Engineer: The target is an alpha/beta hydrolase, and its sequence, which may be one domain of the protein, is: MSILNVLISRDQLVVAVDTLAEDALTGSHSAGAKMLLIPQHNVLLATRGGAQFFLKIYELVLQASFRADFSIEKLSAEMGSVMDQLWPNYERAAAEADLPIEQLGTEIILGGWSSGSGRMMATAYAKSDSRCPTTVQPIGGQFASPGDPLKGVAPSMLQADLMTAGRLQAHYLNEQMGRQVAGGRLLIGFLQQGQAVVKDLGPI
The binder is a nanobody, numbered sequentially along its chain, and its starting sequence is: EVQLVESGGGVVQPGGSLRLSCVASRIFSSGDPMAWYRQTPGNQRDWLATIPYGGITQYADSVKGRFTVSRDNAKNTVYLQMNSLRPEDTALYYCRDKFFGYWGQGTLVTVSS

This is the structural model for those sequences.
Amino acid sequence: MSILNVLISRDQLVVAVDTLAEDALTGSHSAGAKMLLIPQHNVLLATRGGAQFFLKIYELVLQASFRADFSIEKLSAEMGSVMDQLWPNYERAAAEADLPIEQLGTEIILGGWSSGSGRMMATAYAKSDSRCPTTVQPIGGQFASPGDPLKGVAPSMLQADLMTAGRLQAHYLNEQMGRQVAGGRLLIGFLQQGQAVVKDLGPI
Amino acid sequence: EVQLVESGGGVVQPGGSLRLSCVASRIFSSGDPMAWYRQTPGNQRDWLATIPYGGITQYADSVKGRFTVSRDNAKNTVYLQMNSLRPEDTALYYCRDKFFGYWGQGTLVTVSS
């Protein structure tokens, strides 16, 4: 499991993730990298769900970032198809490792500054099996996963409010699952034109 | 635990209509993409439609134009409106939470002629 909280305005993007990782076979906890930057292009990737698929996607995006025609617009348009093309190999590798196939679901956030439109863009991509296309969801204000614990809470990019939201999301998931599936620390990624920063806001 | 409950299945003649509902017994997230699948005996579940919280619904070619998915986020309910039903639409219909991977128990649709 994991939490995501994405807030976007014209000029700014904030993405919050937890650091708790759970081993799919043993249930053991560790800390996981769920947010990665391509700072020279003002691009951020974040994930919820399977870490191995996320790392493969980051690898490909990083390789693509060396091309002269790299842009957030082109990447956003192609990401869903790339995820569809890669998923069967990922699903096969997971089956060979005796991982629970129906629990491989992966959500990826792609965010970045668009020089073409002069604004931040963010898109959520979700893939769970080879039988359906990747779900593509442009983000126009806030995207929260889980979102229900934040109903009635005003969106805010203030760090104290992001911490409160992260704690609500983690508590909700842990209560629903009857075990700790979210937690550790809250990391935020902050993007604006010419700046990409990741901060650790502390334990949640 | 999260449980998804499908309802609205039944017997209908070819050309008829049914509306299926899927209600979550616990709320995981109103933001999760929800999907409909169907299964005939001895086969894998086939994807039919996906509805995100916001954004574009997607349909399998076999049902596009005949089936419509919608959601009522206040009720944690997803609907599948099935029109112009054909005998090959006879199946056990499931909803699924695509992020957490939960399945419902299914509701049977029979299109008999």
Every structure here, and every verdict on whether an edit helps or hurts binding, comes from computation and has not been tested by experiment.

Engineer: The first step is Thr50 to Trp, in the second binding loop, CDR2. It swaps a small polar side chain for a large aromatic one. What happens?

Analyst: Computed binding goes down, so Thr50 stays. Neither version has a predicted pose reliable enough to read contacts from, so the structure can't say why. The added bulk may be hard to accommodate, but that is only an inference.

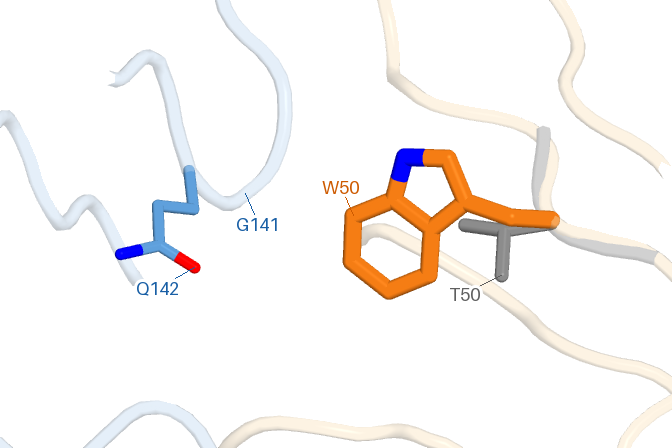
Thr50 to Trp, with the old side chain in gray, the new one in orange and the target's Gly141 and Gln142 in blue. These views use one predicted model apiece and draw its polar contacts as dashes; the text counts only contacts that most of the models share.

Engineer: The next step pairs Gln58 to Asn, in CDR2, with Tyr102 to Asp, in the third loop, CDR3. One edit shortens an amide side chain; the other replaces an aromatic ring with a negative charge. How does the pair fare?

Analyst: It is disfavored by the calculation, and neither edit is kept. There is still no dependable pose, and because the edits come together, the loss can't be assigned to either one.

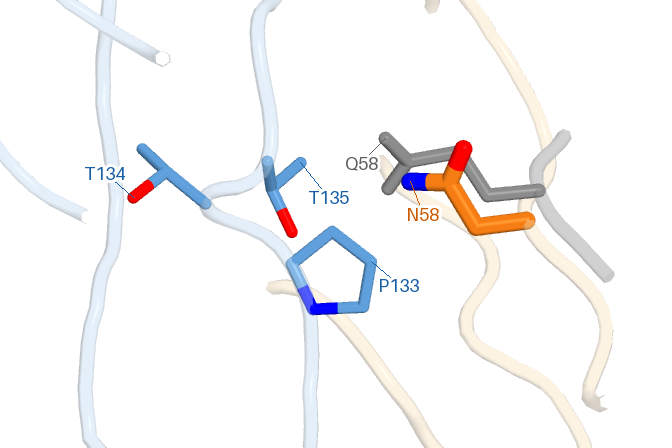
Gln58 to Asn, shown with the target's Pro133, Thr134 and Thr135.

Engineer: Now Arg26 to Ala, in the first loop, CDR1, together with Phe100 to Gln, in CDR3. A positive charge goes, and a greasy ring becomes a polar amide. Where does that leave the design?

Analyst: About level with the best design so far, which remains the starting sequence. Without a trustworthy pose, we can't tell whether both edits are neutral or whether two effects cancel.

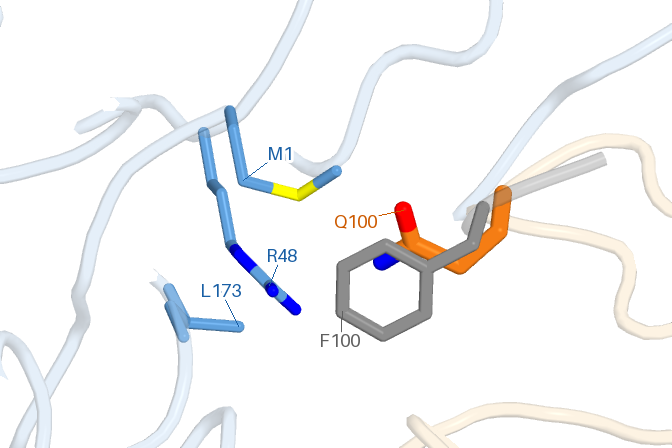
Phe100 to Gln, shown with the target's Met1, Arg48 and Leu173.

Engineer: Position 58 comes up again, this time alone: Gln58 to Asp. The side chain becomes shorter and gains a negative charge. What is the verdict?

Analyst: Computed binding goes down, and Gln58 stays. This edit stands alone, so the loss belongs to it. The contacts remain unreadable, so whether length or charge matters more is open.

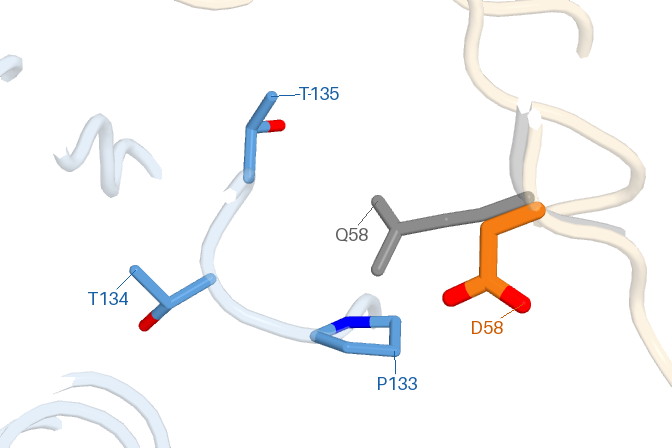
Gln58 to Asp, shown with the target's Pro133, Thr134 and Thr135.

Engineer: Next, Ser30 to Ile in CDR1 with Gln58 to Leu in CDR2. Both trade a polar side chain for a greasy one. Does the calculation like them?

Analyst: No, the pair is disfavored and is dropped. No contacts can be read for either residue, and the two effects can't be separated.

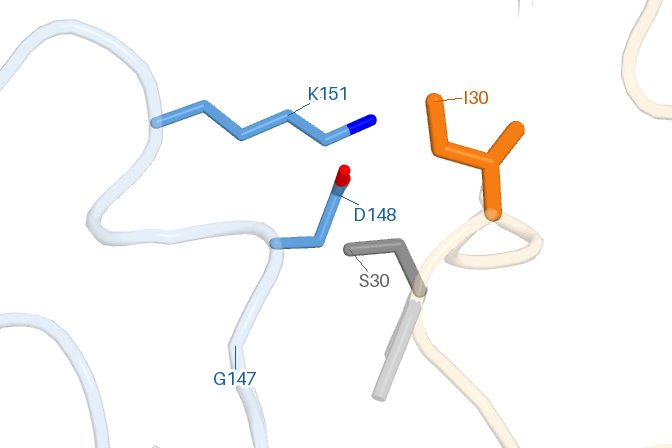
Ser30 to Ile, shown with the target's Gly147, Asp148 and Lys151.

Engineer: The following step is a single edit in CDR1, Gly31 to Tyr. Glycine has no side chain, so this adds a whole aromatic ring with a hydroxyl. What does it do?

Analyst: Computed binding goes up, and Tyr31 is carried forward. A readable pose now appears, with Tyr31 lying against the target's Gln142, Phe143, Ala144 and Gly147. A likely reason is that the ring supplies contact surface that glycine lacks.

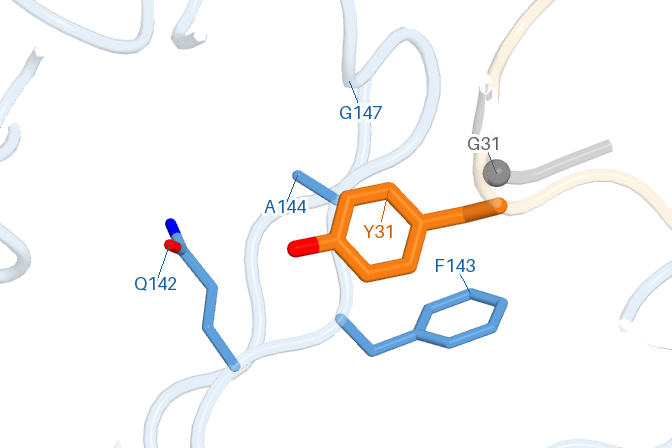
Gly31 to Tyr, shown with the target's Gln142, Phe143, Ala144 and Gly147.

Engineer: With Tyr31 in place, the next edit is Phe99 to Tyr in CDR3, which adds one hydroxyl to the ring. How does it compare?

Analyst: It is favored by the calculation, and Tyr99 joins the best design so far. Its own contacts don't explain the gain: Phe99 touches the target's Arg48 and Gly49, while Tyr99 keeps only Arg48. Elsewhere, binder Ile27 gains packing on Leu173 and binder Tyr37 on Asp129, but Ile27 loses a backbone hydrogen bond to Tyr172 and Tyr31 loses Gly147.

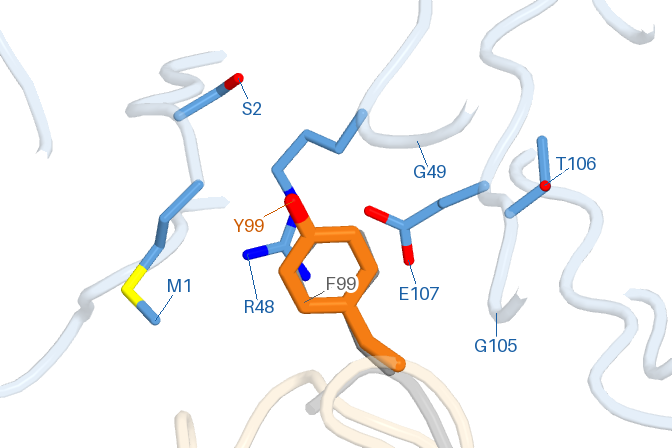
Phe99 to Tyr, shown with the target's Met1, Ser2, Arg48, Gly49, Gly105, Thr106 and Glu107.

Engineer: Now Tyr31 goes back to Gly, and in CDR3 Lys98 becomes Pro, which removes a long, positively charged side chain. What follows?

Analyst: Computed binding goes down by a large margin, and both edits are rejected. Tyr31 had packed on Gln142, Phe143 and Ala144 and hydrogen bonded to the target; Gly31 holds no lasting contact. Lys98 had packed on Ser128 and Cys132 and hydrogen bonded to Thr135 and the backbone of Pro133. Pro98 only grazes Gly105 and Ser128. The whole pose also shifts, so the blame can't be divided, though proline plausibly fails because it has no polar end to replace lysine's.

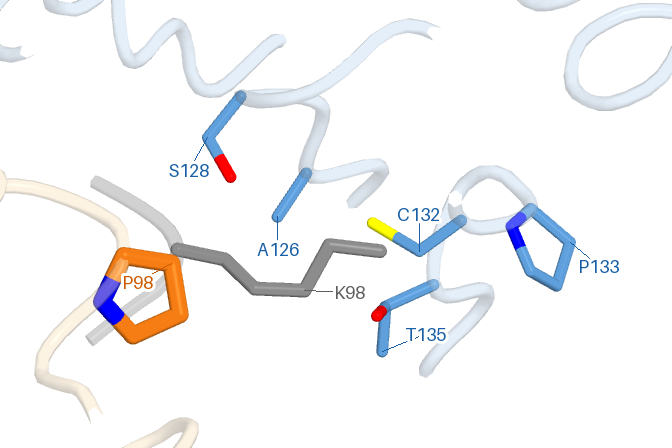
Lys98 to Pro, shown with the target's Ala126, Ser128, Cys132, Pro133 and Thr135.

Engineer: Two neighbors in CDR3 change next: Tyr99 back to Phe, and Phe100 to Tyr. In effect, the hydroxyl moves one residue along. Is that an even trade?

Analyst: Computed binding goes up, so Phe99 and Tyr100 are both kept. Phe99 now packs on Arg48, Gly49, Gly105 and Thr106, where Tyr99 met only Arg48. Residue 100 rests on the target's Met1 before and after. Tyr31 also regains Gly147, and Lys98 gains Ala126. Broader packing at 99 may contribute, but the pair can't be split. Tyr99 was favored beside Phe100, so the better ring at 99 may depend on its neighbor.

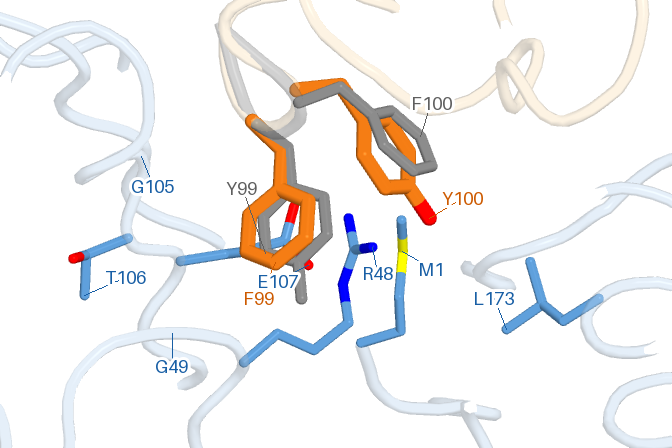
Tyr99 to Phe and Phe100 to Tyr, shown with the target's Met1, Arg48, Gly49, Gly105, Thr106, Glu107 and Leu173.

Engineer: Then Gly54 to Phe in CDR2, along with Phe99 to Arg in CDR3. One adds a large ring; the other swaps a ring for a positive charge. And the result?

Analyst: Strongly disfavored by the calculation, so Gly54 and Phe99 stay. Gly54 had made only slight contact with the target's Val136 and Gln137, while Phe99 had its broad packing. The new pair gives no reliable pose. Arg99 would bring positive charge to a spot beside the target's Arg48, which may well hurt, but the share due to Phe54 is unknown.

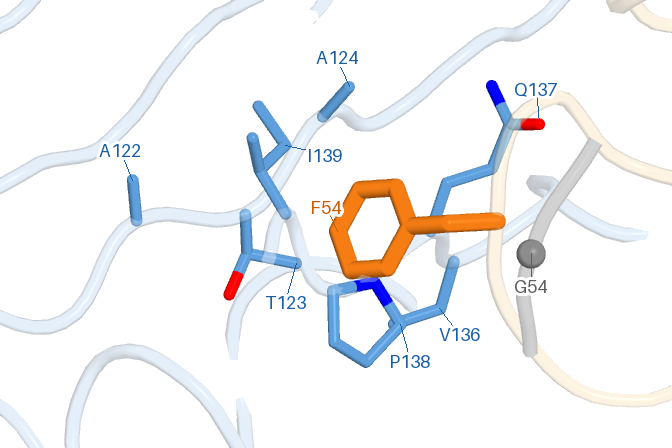
Gly54 to Phe, shown with the target's Ala122, Thr123, Ala124, Val136, Gln137, Pro138 and Ile139.

Engineer: The next step takes Tyr31 to Thr in CDR1 and Arg96 to His in CDR3. Both side chains get smaller. What does the prediction say?

Analyst: Computed binding goes down sharply, and neither edit survives. Arg96 had formed salt bridges with the target's Glu102 and Asp129, despite sitting near the like charge of Arg131. Tyr31 had packed on Gln142, Phe143, Ala144 and Gly147. The variant has no dependable pose to show what replaces them. Histidine is mostly uncharged at neutral pH, so weaker pairing with those acids is a reasonable inference, but the edits remain entangled.

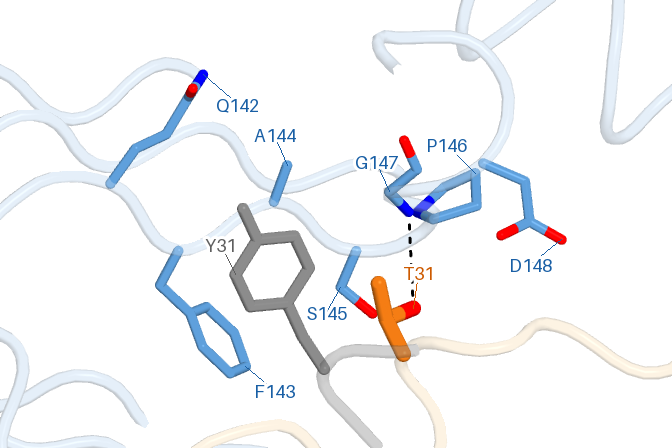
Tyr31 to Thr, shown with the target's Gln142, Phe143, Ala144, Ser145, Pro146, Gly147 and Asp148.

Engineer: A single CDR1 edit now: Ser29 to Asn, a somewhat larger polar side chain. Does it change much?

Analyst: Computed binding barely moves, and Ser29 stays for now. Ser29 hydrogen bonds to the backbones of Ala144 and Gly147 and packs on Pro146. Asn29 keeps Gly147 and Pro146, gives up the bond to Ala144, and gains packing and a hydrogen bond at Ser145. One polar network appears to stand in for another.

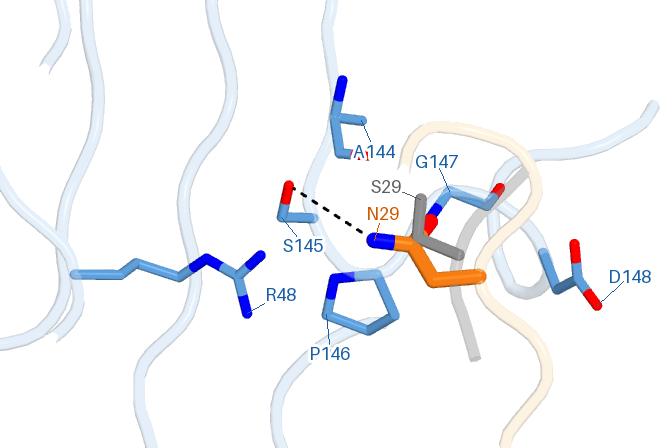
Ser29 to Asn, shown with the target's Arg48, Ala144, Ser145, Pro146, Gly147 and Asp148.

Engineer: The same Ser29 to Asn returns, now with Pro52 to Thr in CDR2, where a rigid greasy residue becomes a small polar one. What does the combination do?

Analyst: It is favored, and both Asn29 and Thr52 are carried forward. Asn29 makes the same contacts as before. Pro52 had only packed on the target's Gln137; Thr52 packs there and on Thr135, and hydrogen bonds to Gln137. Nearby, Gly54 gains a backbone hydrogen bond to Gln137, Ile56 packs on it, and Gln58 bonds to the backbone of Thr134, although some older contacts lapse. Since Asn29 alone was neutral, the gain seems to need Thr52, but Thr52 is never tried alone.

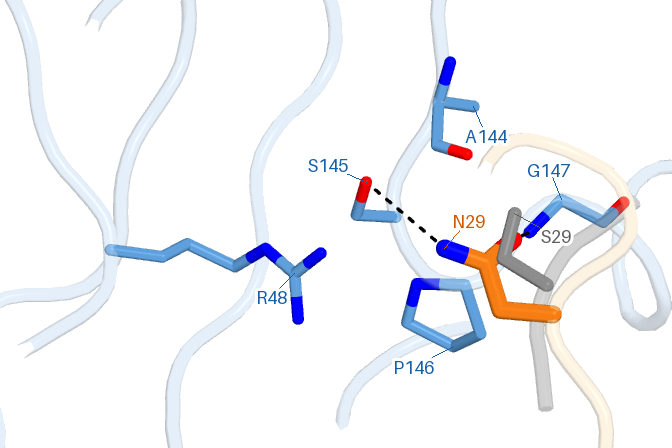
Ser29 to Asn, shown with the target's Arg48, Ala144, Ser145, Pro146 and Gly147.

Engineer: Next, Tyr31 to Gly again, this time with Gly54 to Phe. A ring leaves CDR1 and another arrives in CDR2. Does one make up for the other?

Analyst: Far from it: computed binding drops heavily, and both edits are dropped. Gly31 again holds no steady contact, losing Gln142, Phe143, Ala144 and Gly147. Phe54 does pack on the target's Gln137, but the backbone hydrogen bond from Gly54 is gone. The lost surface at 31 is a likely cause, though not an isolated one.

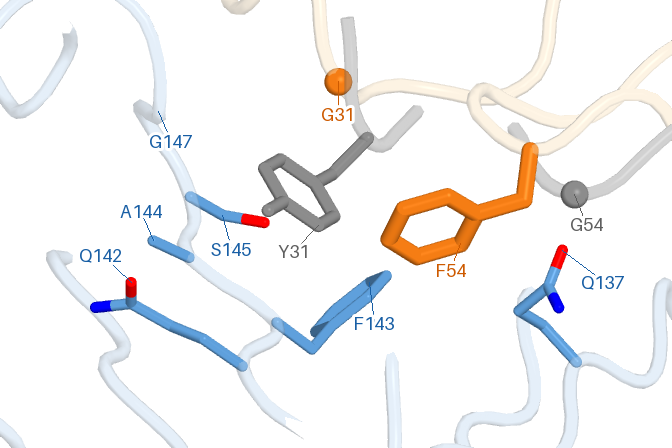
Tyr31 to Gly and Gly54 to Phe, shown with the target's Gln137, Gln142, Phe143, Ala144, Ser145 and Gly147.

Engineer: Then Tyr31 to Asn with Arg96 to Trp. Position 31 keeps a polar group without the ring, and position 96 gains a ring without the charge. How does this one land?

Analyst: It is disfavored, and the best design so far stands. Asn31 keeps only a hydrogen bond to the backbone of Ala144. Trp96 packs on the target's Glu102 and Ser128 but cannot form Arg96's salt bridges with Glu102 and Asp129. Both losses could matter, and the pair doesn't separate them.

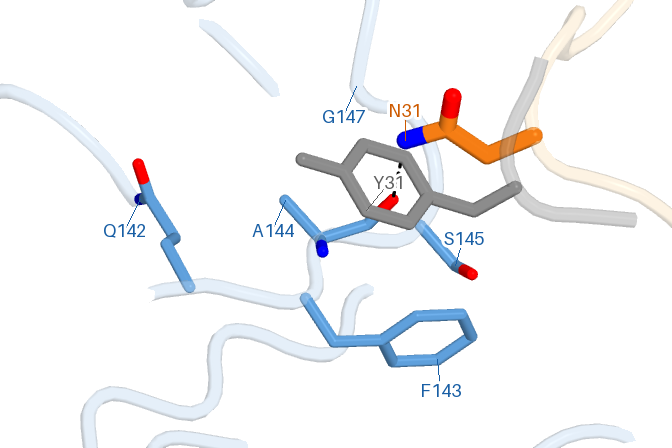
Tyr31 to Asn, shown with the target's Gln142, Phe143, Ala144, Ser145 and Gly147.

Engineer: That was the last step. Which design comes out on top, and how does it differ from the start?

Analyst: The one carrying Ser29 to Asn, Gly31 to Tyr, Pro52 to Thr and Phe100 to Tyr. Its computed binding is far above the start's, and its predicted interface is confident.
The final sequence is: EVQLVESGGGVVQPGGSLRLSCVASRIFNSYDPMAWYRQTPGNQRDWLATITYGGITQYADSVKGRFTVSRDNAKNTVYLQMNSLRPEDTALYYCRDKFYGYWGQGTLVTVSS

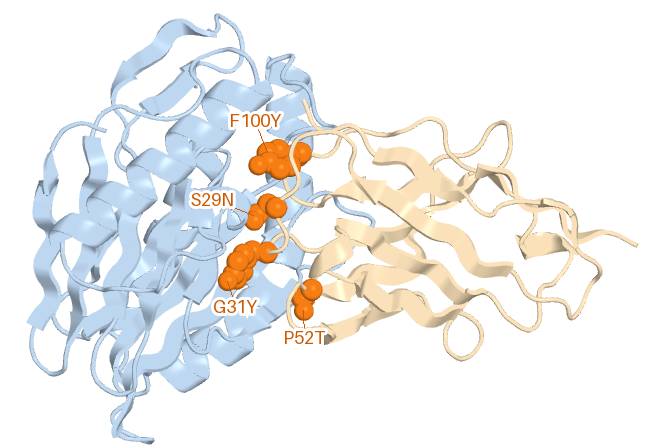
The whole final complex, with the target in pale blue, the binder in pale orange and the side chains that differ from the start as orange spheres.

Engineer: So what does this target want from a binder?

Analyst: The predictions favor a large aromatic at 31, set against Gln142, Phe143, Ala144 and Gly147. Adding Tyr31 alone helped, and every step that replaced it lost, though always alongside another edit. At 96 they favor a positive charge facing Glu102 and Asp129; His and Trp both appeared in losing pairs. Lys98 looks worth keeping for its polar contacts around Ser128 and Pro133, though only one paired step tested it.

Position 99 suits an aromatic ring near Arg48. Phe and Tyr each did well in some context, while Arg appeared in a heavy loss. Tyr100 rests on Met1, but its own contribution is unproven. In CDR2, a small polar Thr52 seems to suit Gln137 and Thr135, and Gln58 is best left alone: Asp lost by itself, and Asn and Leu lost in pairs. Position 29 accepts either Ser or Asn.

What to avoid is Trp at 50, which lost on its own, and probably Phe at 54, which appeared only in heavily losing pairs. Above all, the predictions advise against giving up the ring at 31 or the charge at 96.